# Mutating a nanobody against an HPt domain

A tryptophan, the only one in the target sequence, lies in one of the helices that form this binding site, among aliphatic and polar neighbours. The target is an HPt domain-containing protein from Spongiibacteraceae, and the binder is a nanobody. Every structure and binding effect described here is computed rather than measured.

Target sequence: MSERELNEKPSVDAQLATLQAEYIANLYERVLPVLSLWQDYIASDYSPELLRDVYRKVHAIAGTSSILNVKPIDRLSNQVQIKIQTVLQAADIETTLIAEIGLTLNEILDVAKSGDINAPPINLNT

Starting nanobody: QVQLVESGGGLVRTGGSLRLSCAASGSSLSTYNTKWYRQAPGLQREWIATITISDKLFYASSVEGRFTGSRENEETVYLYLNNLEPEDTAVYYCEVVTFFAIRSYWGQGTQVTVSS

Predicted starting complex, target first:
């Protein structure tokens, strides 16, 4: 075992990979509250206040997933954000769009539960 | 399929109370959100209350504080209507809705008439 090996600390790349892995490992628990709020939104007959709460939580997931390069969650959460903004701006509730959001949130939950997530190494180059 | 029957409507004076019932025939309601609606003559159907799978309660602002939902058992949900006003005159409906709102079932309605 070389002296270099005995004295090395984790590289920046290894530290980022650890943060990414920790985020993925806890992602299911981060997503569960979003699904709970979504159910309350449906139950309240589409309270805009509750939908804004869902939006804020999805926005946080999208931001962290973008930074940590968790690609399927980044993509799906951004799709949800766009659709929620459409619902908030509409005069009437479109049940098809509501169902699409619910199904996409459930897909996020299924991906988070699987643990087999496409998350390439984080690129630090500018 | 879920078969739903509303009951408990009738004629009541202003300030009176009624208990509406939403009953499933041969099915459990414990896996559905149960929602209450009303429709007054010439108006659109209005959501008024929900009791969730976990017995969480939501109310429209128009009825909050006067109406109370509860689950009696796996086949029956109640809506208690208190301090009734003539503006509460409507046909009251229940709807049961699955977890992701993919499938729903409706009852036929029960008439509530509030006289001055």

Numbering is sequential along each chain and follows no antibody scheme. At the start, binder Lys35 forms a salt bridge with target Asp45, and binder Lys56 forms one with target Asp40. Mutations are always in the binder, and each mutant is compared with the parent, the best design so far.

## 1. F58I

The F58I mutant is predicted to bind less well than the parent. In CDR2, Phe58 lies against target Asp40, Ala43 and Ser44. With isoleucine the binder cannot be placed reliably, so its new contacts are unknown. A branched chain may be a poor substitute for a broad ring over these small side chains.

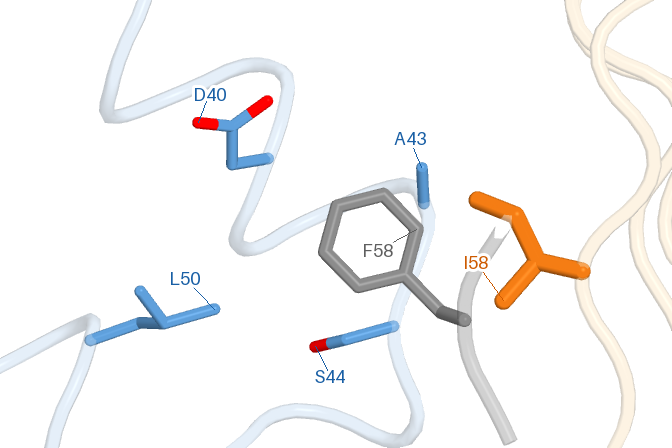
F58I beside target Asp40, Ala43, Ser44 and Leu50, with the old side chain gray, the new one orange and target residues blue. In every panel, a dashed line is a polar contact in that particular model; only those that persist from model to model count as bonds in the text.

## 2. N33L

For N33L, the predicted direction of binding is upward. Asn33 in CDR1 only grazes target Gln39, whereas leucine rests against Gln39, Ile42 and Ala43. Binder Phe100 also gains a backbone hydrogen bond to target Trp38. A nonpolar side chain probably suits this largely hydrophobic patch better than an amide does. The mutant becomes the parent.

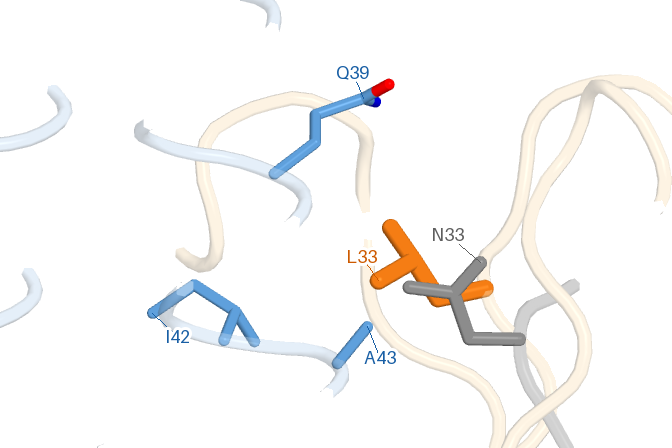
N33L with target Gln39, Ile42 and Ala43.

## 3. I102K

Predicted binding with I102K worsens sharply. Ile102 in CDR3 touches target Leu103, and the lysine mutant yields no dependable model of the complex. This parent may rely on that hydrophobic contact, though the cause cannot be read from the structure.

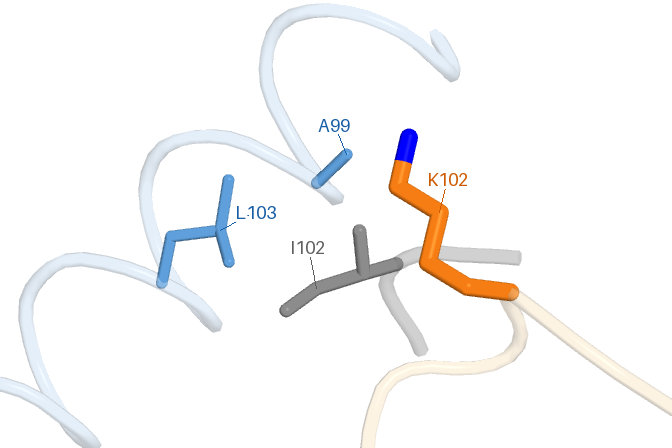
I102K with target Ala99 and Leu103.

## 4. F99Y

The model suggests that F99Y has little effect on binding. Phe99 in CDR3 contacts target Gln39; tyrosine keeps that contact and adds target Leu35, while binder Leu33 loses touch with target Ala43. The added hydroxyl appears tolerated without being useful, and the parent stays.

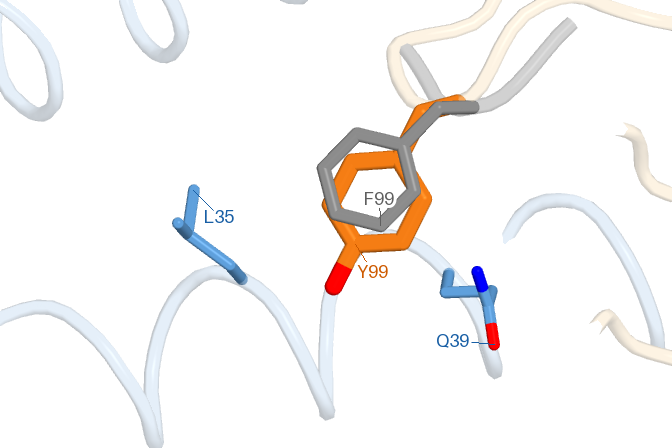
F99Y with target Leu35 and Gln39.

## 5. F58H

The F58H interface is predicted to bind worse. Histidine retains target Ala43 but loses Asp40 and Ser44. Its smaller, more polar ring seems unable to cover the surface that phenylalanine does.

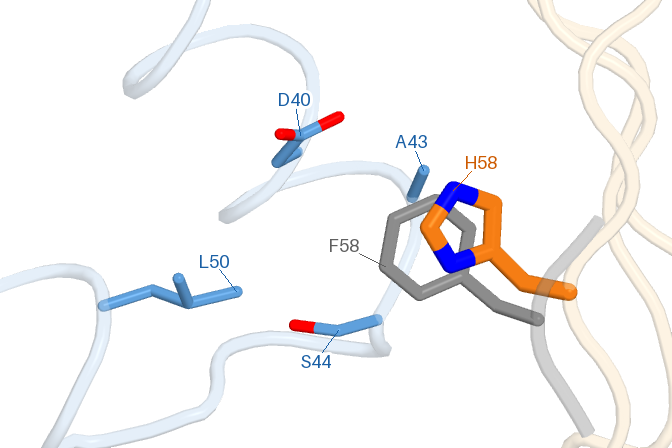
F58H with target Asp40, Ala43, Ser44 and Leu50.

## 6. S54D

S54D gives a predicted gain in binding over the parent. Ser54 in CDR2 has no steady partner, but aspartate accepts a hydrogen bond from target Gln39. Binder Thr52 and the Ile53 backbone also engage Gln39.

CDR3 contacts change too: Phe99 reaches target Trp38, Phe100 loses its bond to that residue, and Ala101 and Ile102 leave target Ile42 and Leu103, respectively. Closer engagement of CDR2 may contribute to the gain, although no single contact can be credited. S54D is carried forward.

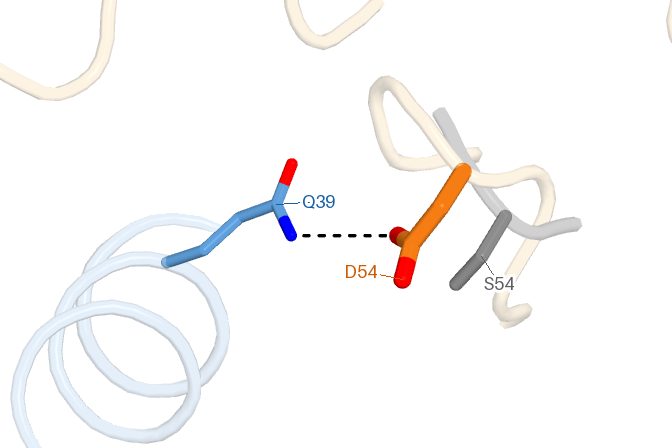
S54D with target Gln39.

## 7. T52I

Predicted binding moves downward with T52I. Like Thr52 in CDR2, isoleucine touches target Gln39, and it adds Ala43. However, binder Ile53 and Asp54 both lose their hydrogen bonds to Gln39. In CDR3, Ile102 regains target Leu103 and Phe99 leaves Trp38. The bulkier, nonpolar side chain plausibly disturbs the loop's fit around the glutamine.

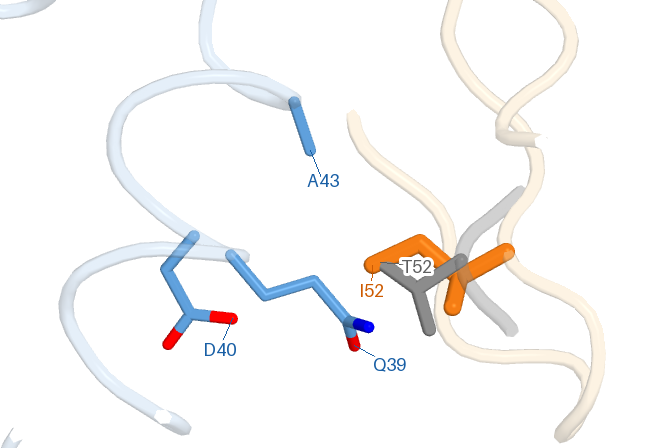
T52I with target Gln39, Asp40 and Ala43.

## 8. I53Y

With I53Y, predicted binding holds. Tyrosine rests against target Gln39 in place of the Ile53 backbone hydrogen bond, and binder Asp54 loses its bond as well. CDR3 trades contacts with target Trp38 and Ile98 for Ile42 and Leu103. The new packing may offset the lost bonds, and the parent is unchanged.

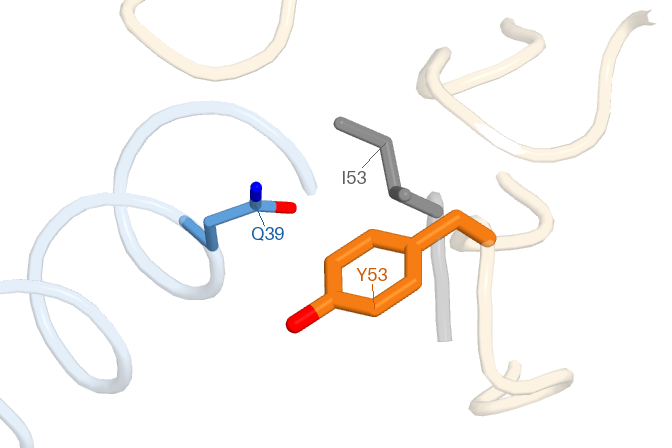
I53Y with target Gln39.

## 9. I102K

On the current parent, I102K likely leaves binding about the same, according to the model. Ile102 now touches target Ile42, Ile98 and Ala99. Lysine keeps only Ala99, while binder Ala101 picks up Ile42.

The same mutation was very costly in mutant 3, and the two parents differ only by S54D. The added CDR2 contacts may make the binder less dependent on position 102. Ile102 is retained.

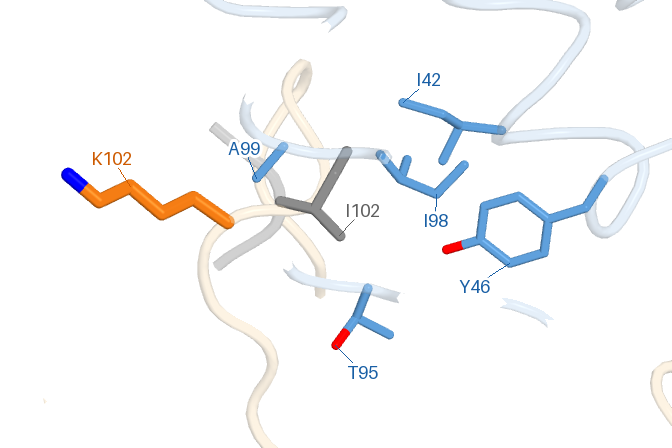
I102K with target Ile42, Tyr46, Thr95, Ile98 and Ala99.

## 10. D54L

The D54L mutant is expected to bind worse. Leucine cannot replace the hydrogen bond to target Gln39 and finds no steady partner. Binder Thr52 and Ile53 also lose Gln39, and Phe99 leaves target Trp38. New CDR3 contacts with target Trp38, Ile42 and Leu105 apparently do not compensate. This position seems poorly suited to a hydrophobic side chain.

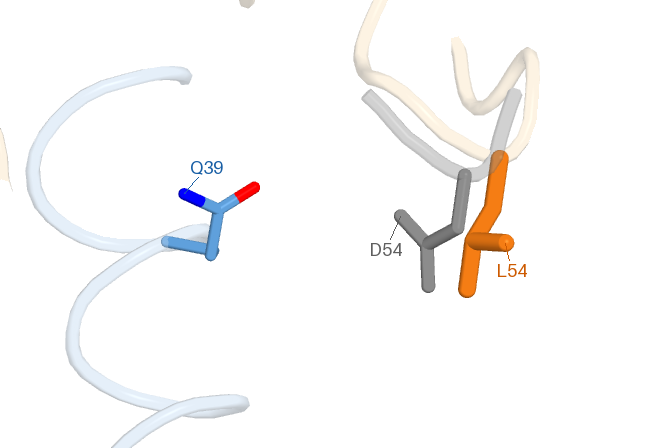
D54L with target Gln39.

## 11. T98S

T98S improves on the parent in predicted binding. Neither threonine nor serine at this CDR3 position has a steady target contact, so the effect is probably indirect. Binder Phe100 regains its backbone hydrogen bond to target Trp38 and reaches Leu105, and Ala101 meets target Ile42. Meanwhile, Phe99 leaves Trp38, and Ile102 leaves target Ile98 and Ala99. Removing a methyl group may let the loop settle differently. This mutant becomes the parent.

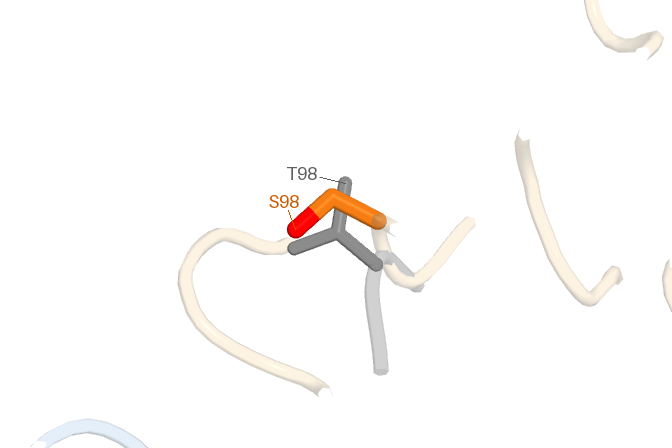
T98S, with no target residue close enough to be drawn.

## 12. D54K

For D54K, predicted binding shows no clear movement. Lysine has no steady target contact, so the hydrogen bond from position 54 to target Gln39 disappears, as does the binder's Thr52 contact with it. The contacts do not explain the parity, but it suggests that neither this bond nor a negative charge is essential. Asp54 stays.

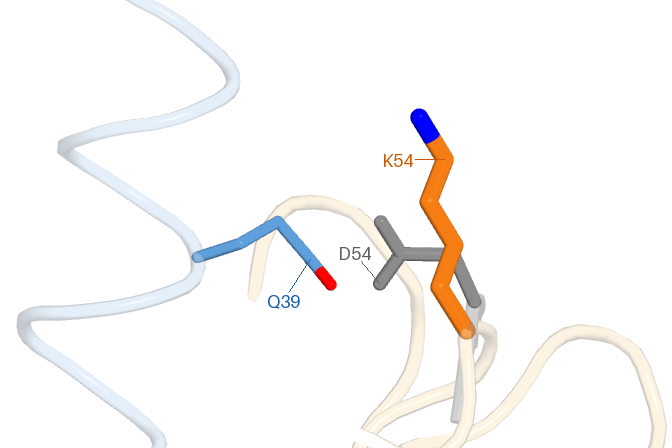
D54K with target Gln39.

## 13. T52L

Modelled binding worsens with T52L. Leucine touches target Ala43 instead of Gln39, and binder Asp54 loses its hydrogen bond to Gln39. As with isoleucine, a larger hydrophobic residue here seems to unsettle CDR2. The lost bond alone is an unlikely explanation, since D54K and I53Y tolerate its absence.

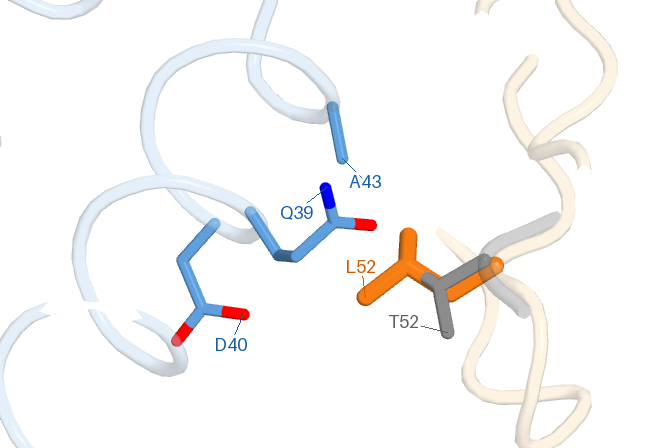
T52L with target Gln39, Asp40 and Ala43.

## 14. D54S

The model indicates that reverting with D54S likely diminishes binding. Serine loses the hydrogen bond to target Gln39, with no other contact changes. Aspartate and lysine both fare better than serine or leucine, which hints that a charged side chain suits this position, whatever its sign.

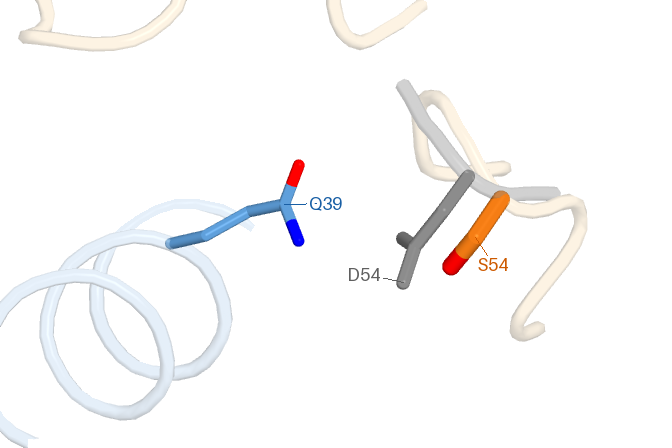
D54S with target Gln39.

## 15. F58T

The F58T interface is predicted to bind far worse. Threonine only brushes target Ala43 and leaves Asp40 and Ser44. The losses spread: binder Lys35 gives up its salt bridge with target Asp45, Trp47 leaves target Ser44, and Leu33 leaves target Gln39. New hydrogen bonds, from Lys35 to the Ser44 backbone and from the Phe99 backbone to Gln39, do not rescue it. The phenyl ring probably helps seat this whole side of the interface.

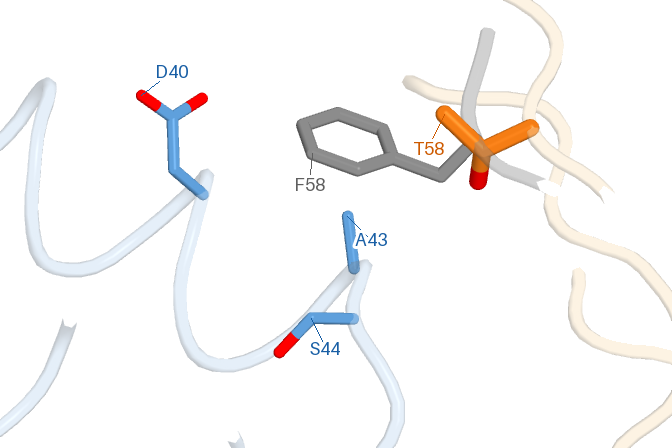
F58T with target Asp40, Ala43 and Ser44.

## The best design

The best design carries N33L, S54D and T98S. It is predicted to bind far better than the starting nanobody, and its interface is modelled with confidence.

Final nanobody: QVQLVESGGGLVRTGGSLRLSCAASGSSLSTYLTKWYRQAPGLQREWIATITIDDKLFYASSVEGRFTGSRENEETVYLYLNNLEPEDTAVYYCEVVSFFAIRSYWGQGTQVTVSS

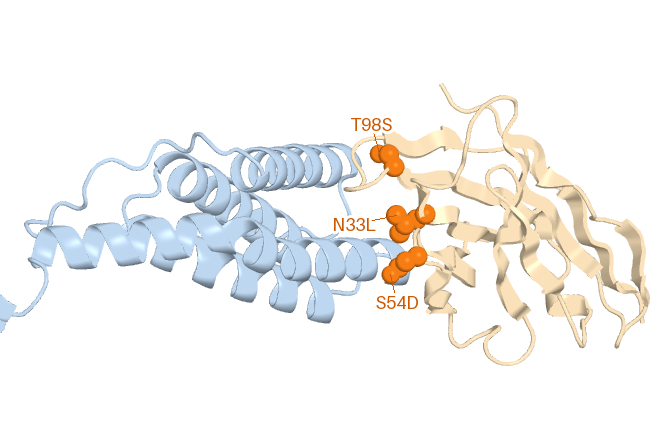
The final complex, with the target pale blue, the binder pale orange and side chains that differ from the start shown as orange spheres.

## What this target wants

The predictions favor nonpolar cover for target Ile42 and Ala43, with leucine at binder position 33, and a broad phenylalanine at 58 across target Asp40, Ala43 and Ser44. Around target Gln39, they favor a compact threonine at 52 and a charged residue at 54, where aspartate can hydrogen-bond.

In CDR3, serine is preferred to threonine at 98. Binder Phe100 spans target Leu35, Gly102, Leu105, Asn106 and Leu109 and bonds through its backbone to Trp38. Binder Lys35 and Lys56 pair with target Asp45 and Asp40, while Trp47 and Thr50 contact the neighbouring surface. These five residues are never mutated, so their importance is inferred from contacts alone.

Tyrosine is tolerated at binder positions 53 and 99 without predicted benefit. The predictions argue against smaller side chains at 58, bulkier hydrophobic ones at 52, and serine or leucine at 54. Lysine at 102 is a risk, since it is tolerated in one parent and severely penalized in another.